User: The target is a RAMA domain-containing protein from Streptomycetaceae, possibly just one domain of it: MTVVIRVSLPNATVETKTVGDDIHIDIRVAEDGSDSATSTTPGGLAPMLERGDLVAGEELYWSRPRLGVKHLATVLPNGWLQFDGKAYRTPSGAAVAAAHTAADGWTAWRRSRDGVIIGSLRNQD

The starting binder is a nanobody, numbered sequentially along its chain: QVQLQESGGGSVQPGGSLTLSCAASGYTFSNYNMGWFRQAPGKENEGVAAIYSFGGFTTYADSVKGRFTISRDNAKDTVYLRMNSLKPEDTAIYYCASGKGNPFNKGYQAYWGQGTQVTVSS

Where does it sit?

Model: It sits across several target strands and neighboring loops. In CDR2, binder Y52, F54 and F57 cover a largely nonpolar patch around target L76, P77 and W80. Binder N33 and S53 hydrogen-bond to target Q82. In CDR3, binder K100, N102 and Y108 meet target D84, G57 and E59, respectively. All structures and binding outcomes here are model predictions, not measurements.

User: What do binder mutations S53N, F54Y and Y108R do together?

Model: The mutant ranks better and becomes the parent. N53 keeps the hydrogen bond to target Q82 and adds one to the backbone of target G85. Y54 still lies against target L76, W80 and A87, and now hydrogen-bonds to the target backbone at A37 and S39. Where Y108 only rested on target E59, R108 forms a salt bridge and also touches target L72. Each change plausibly helps, but their shares cannot be separated.

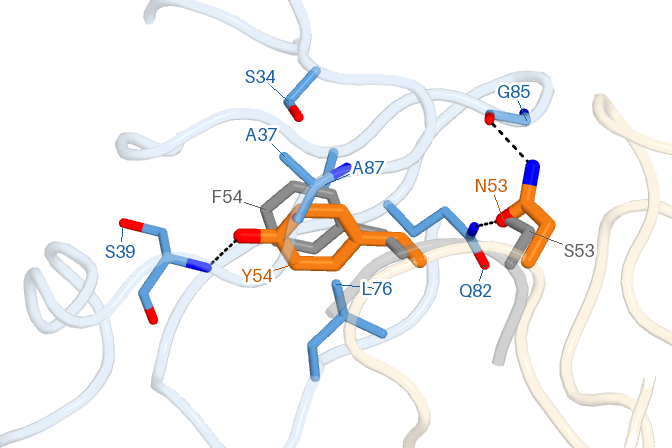
F54Y and S53N, with old side chains gray, new ones orange and target residues, including A37, S39, Q82 and G85, blue. These views use one predicted model apiece and draw its polar contacts as dashes; the text goes by what most predictions agree on, which may be fewer bonds.

User: What about Y54L with F57R?

Model: Predicted binding is much weaker, and the mutant has no reliable pose. Both CDR2 rings on the patch around target L76 are gone. Leucine probably covers less of it, while arginine brings charge to a surface with no acidic partner among F57's contacts.

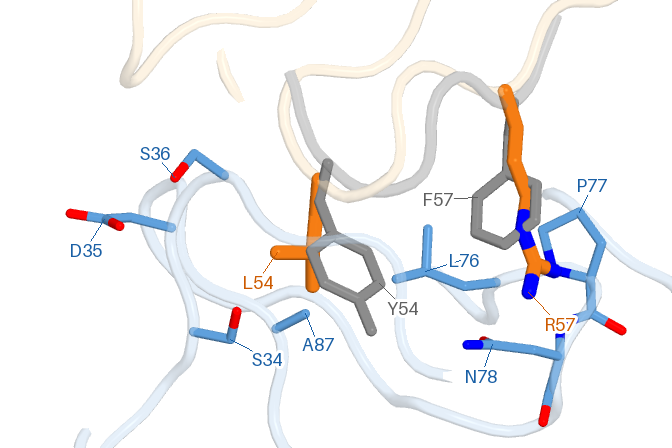
Y54L and F57R overlaid on the parent's pose, near target L76, P77 and A87.

User: And N33V, Y54M and R108L?

Model: This mutant ranks far worse, and its placement is uncertain. Valine cannot make N33's hydrogen bond to target Q82, methionine lacks Y54's ring, and leucine cannot pair with target E59. Any of these losses could matter.

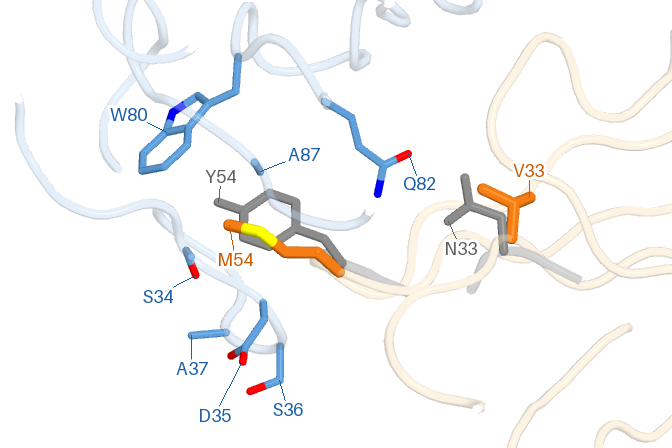
Y54M and N33V overlaid on the parent's pose, near target W80, Q82 and A87.

User: How do Y54F, K100Q and R108P fare?

Model: They are computed to be very unfavorable, leaving no dependable pose. F54 already fits in the starting design, so suspicion falls more on CDR3. The salt bridges to target D84 and E59 both become impossible, and proline may distort the loop.

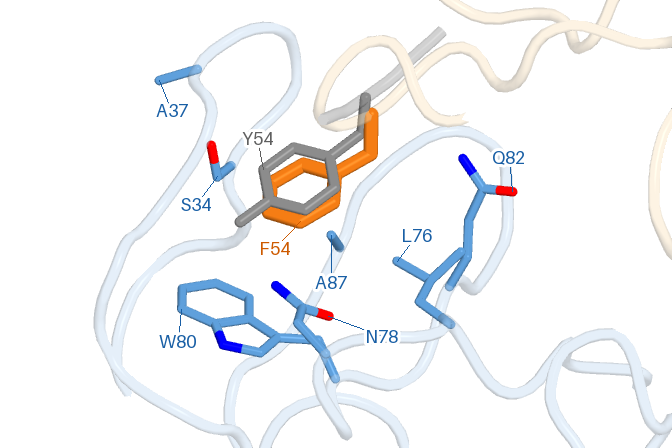
Y54F overlaid on the parent's pose, near target A37, L76 and W80.

User: What happens with Y52R, N53Y and Y54W?

Model: The mutant is predicted to bind far worse, with no trustworthy arrangement. Arginine replaces a ring lying on target T74 and L76. The larger side chains at binder 53 and 54 may crowd the site and disrupt the hydrogen bonds to target Q82 and G85.

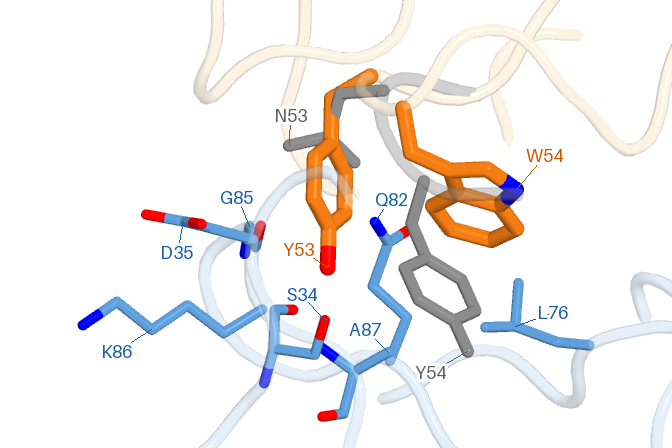
Y54W and N53Y overlaid on the parent's pose, near target L76, Q82 and G85.

User: What about S30Y and G101N?

Model: Predicted binding is stronger, so this is the new parent. Binder G101 only grazes target T74, whereas N101 rests against target L72, and neighboring K100 gains contact with target G85. In CDR1, S30 only brushes target D35 and Y30 makes no lasting contact. That suggests a benefit from CDR3, though neither mutation appears alone.

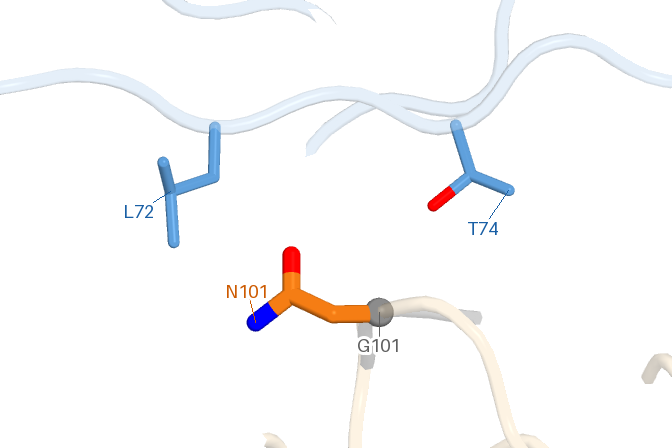
G101N near target L72 and T74, with the previous binder overlaid on the new pose.

User: And Y30S, N31D and G55A?

Model: This combination is computed to be favorable and becomes the parent. Binder position 30 returns to serine, still without steady contact. D31 skims target G85 just as N31 does, and A55 brushes target T38 where G55 brushes S39. These faint contacts do not explain the gain. In this parent, Y54 lies against target S36 and A37 without its earlier backbone hydrogen bonds.

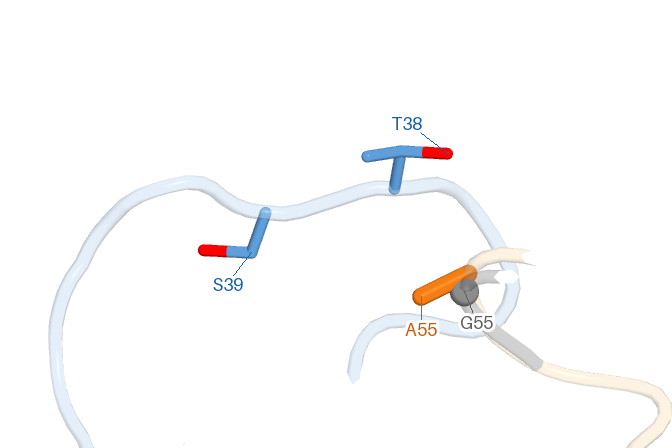
G55A beside target T38 and S39.

User: How about D31S, Y54Q and K100N?

Model: The mutant ranks far below the parent and cannot be placed with confidence. Binder D31 is peripheral, so the likelier costs are losing Y54's ring against target L76, W80 and A87, and K100's charge beside target D84.

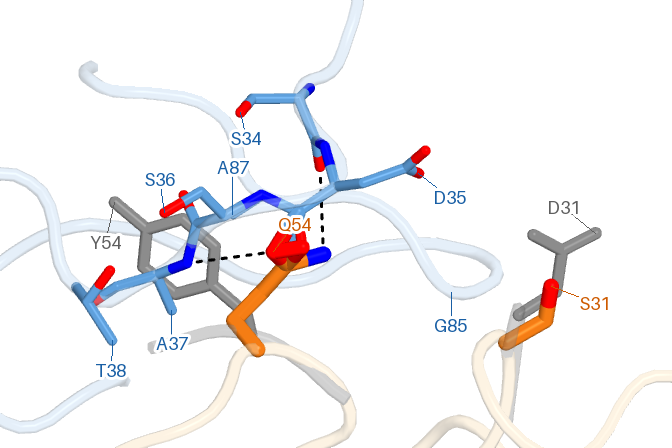
Y54Q and D31S near target S36, A37, G85 and A87.

User: What do Y52V and Y54R do?

Model: Predicted binding is far weaker, with no clear pose. Both tyrosines touch target L76 in the parent. Valine is probably too short to replace one, and charged arginine seems a poor match for the other's largely nonpolar surroundings.

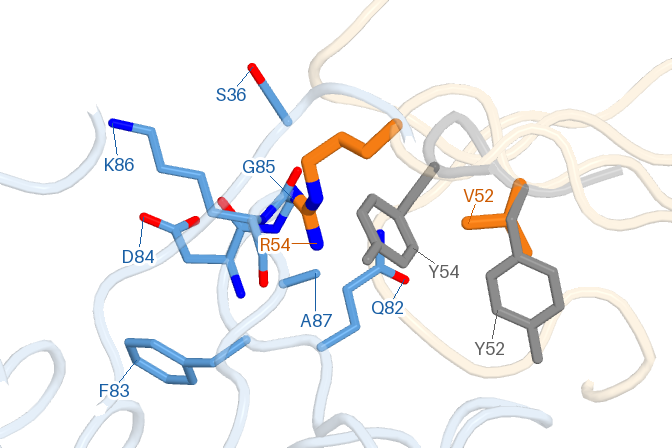
Y54R and Y52V overlaid on the parent's pose, near target S36, Q82 and A87.

User: And N53D, F57V and R108K?

Model: They are computed to be strongly unfavorable, and the pose is unresolved. Aspartate cannot donate hydrogen bonds as N53 can near target Q82 and G85. Valine offers less surface to target L76 and P77. Lysine keeps the charge that suits target E59, but these companions prevent judging it separately.

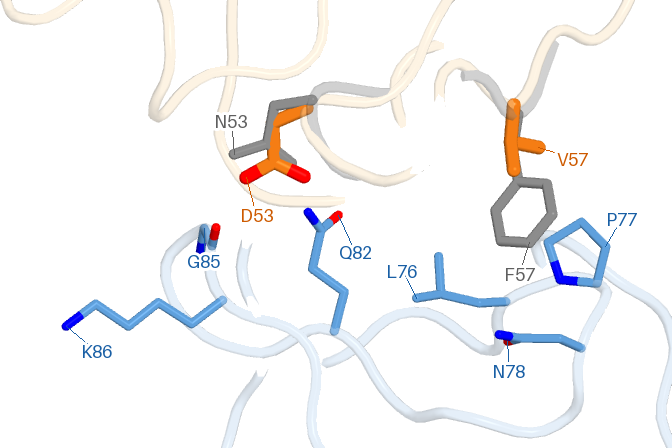
F57V and N53D overlaid on the parent's pose, near target P77, Q82 and G85.

User: What about N53S, F57Q and N102Y?

Model: This mutant is predicted to bind much worse and has no convincing placement. Serine at binder 53 is tolerated in the starting design, which points toward the other mutations. Glutamine removes the ring from target P77. Binder N102 fits against target G57 and T74, with hydrogen bonds to both, and tyrosine may be too bulky there.

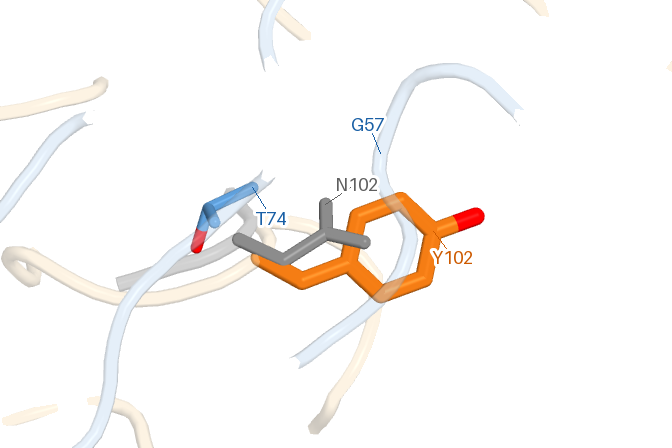
N102Y overlaid on the parent's pose, near target G57 and T74.

User: How do Y52F, Y54F and G107D compare with the parent?

Model: The mutant ranks worse, though it keeps a defined pose. F52 still covers target T74 and L76 and adds Q82. F54 holds target L76, W80 and A87 but loses S36 and A37. Binder 107 has no steady contact before or after, yet N102 stops nestling against target G57. The rings seem to preserve the core fit, while the lost hydroxyls or a shifted CDR3 may explain the decline.

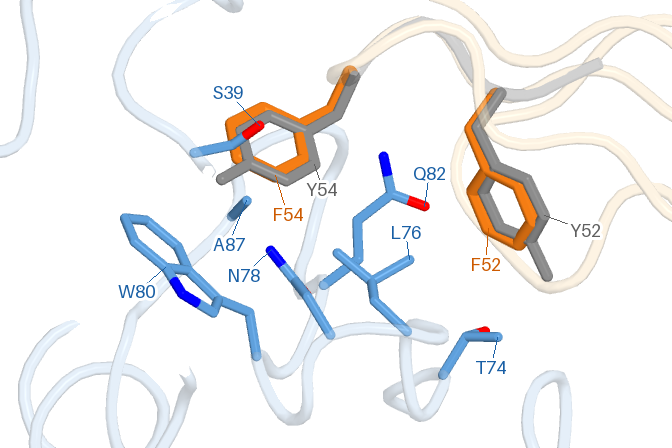
Y54F and Y52F near target T74, L76, W80 and Q82.

User: And F57Y, N101Q and R108Y?

Model: Predicted binding is weaker. Binder Y57 keeps the contacts with target L76, P77 and N78, and both it and Y54 gain a hydrogen bond to N78. Q101 rests on target L72, which N101 only grazes in this parent. However, Y108 trades the salt bridge to target E59 for a neutral hydrogen bond and leaves L72, while binder N102 loses its close fit against target T74. Those losses may outweigh the gains.

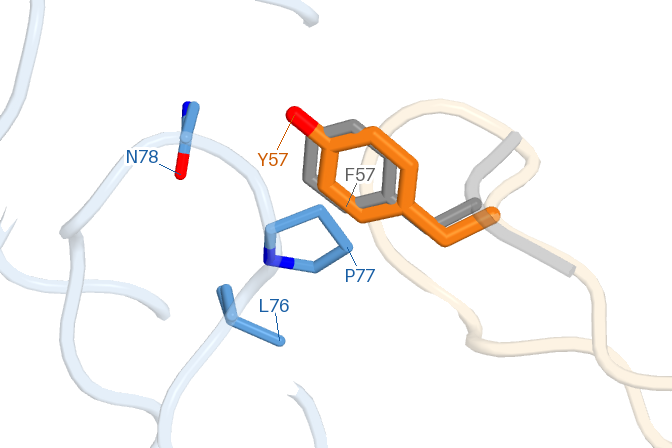
F57Y beside target L76, P77 and N78.

User: What happens with F57L, N102K and R108N?

Model: The mutant ranks much worse, with no dependable pose. Leucine lacks the flat face that F57 offers target P77, lysine may not reproduce N102's fit at target G57, and asparagine cannot form a salt bridge with target E59.

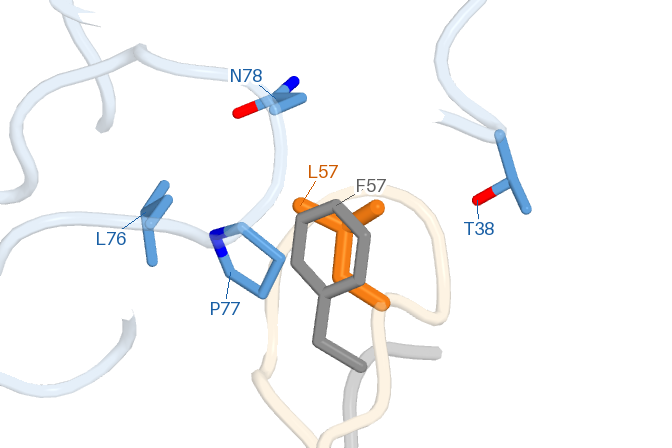
F57L near target L76, P77 and N78.

User: What about Y54G, F57Y and R108M?

Model: These are computed to be very unfavorable, and the placement is unreliable. Binder Y57 is compatible with a defined pose in an earlier mutant. Likelier causes are glycine leaving the surface at target W80 uncovered and methionine offering target E59 no charge.

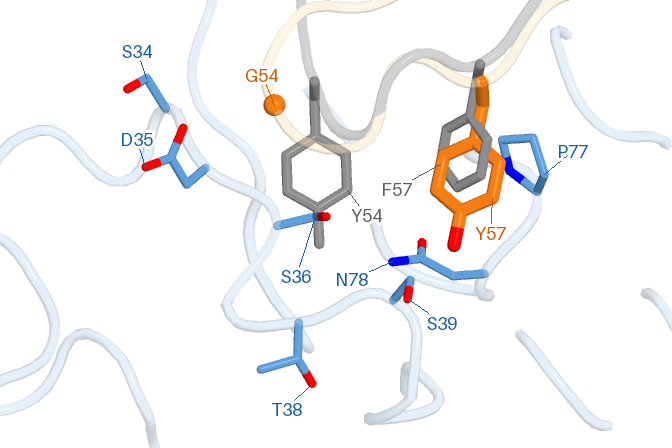
Y54G and F57Y near target S36, T38, P77 and N78.

User: And Y54R, F57N and R108Y?

Model: Predicted binding is far weaker, without a credible pose. Y108 gives up the salt bridge to target E59, but other designs stay in place with it. Replacing both CDR2 rings near target L76 with polar side chains is probably the greater cost.

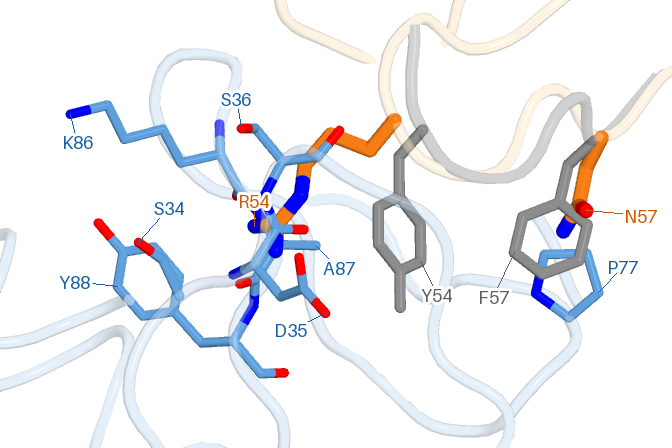
Y54R and F57N overlaid on the parent's pose, near target S36, P77 and A87.

User: Which design comes out best?

Model: The standing parent, carrying N31D, S53N, F54Y, G55A, G101N and Y108R, ranks far better than the start and has a confidently predicted interface: QVQLQESGGGSVQPGGSLTLSCAASGYTFSDYNMGWFRQAPGKENEGVAAIYNYAGFTTYADSVKGRFTISRDNAKDTVYLRMNSLKPEDTAIYYCASGKNNPFNKGRQAYWGQGTQVTVSS

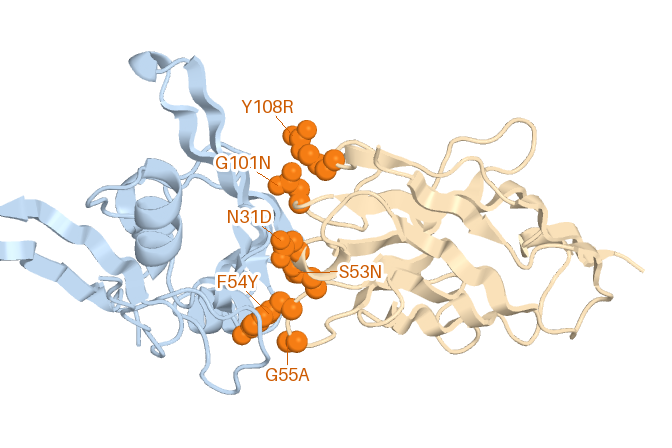
The final complex, with the target pale blue, the binder pale orange and side chains that differ from the start as orange spheres.

User: What does this target want from a binder?

Model: The predictions favor aromatic rings at binder 52, 54 and 57, covering the patch around target L76, P77 and W80. Tyrosine, tyrosine and phenylalanine, respectively, make the best-ranked set. They also favor small hydrogen-bonding side chains: binder N33 and N53 at target Q82, and binder N102 at target G57 and T74. Positive charges complete the interface, with binder K100 at target D84 and binder R108 at target E59.

The predictions argue against replacing those rings with aliphatic or polar residues, putting bulky side chains at binder 53 or 102, or removing either salt bridge. Because every mutant combines mutations, these preferences are inferred from patterns and no single substitution is isolated.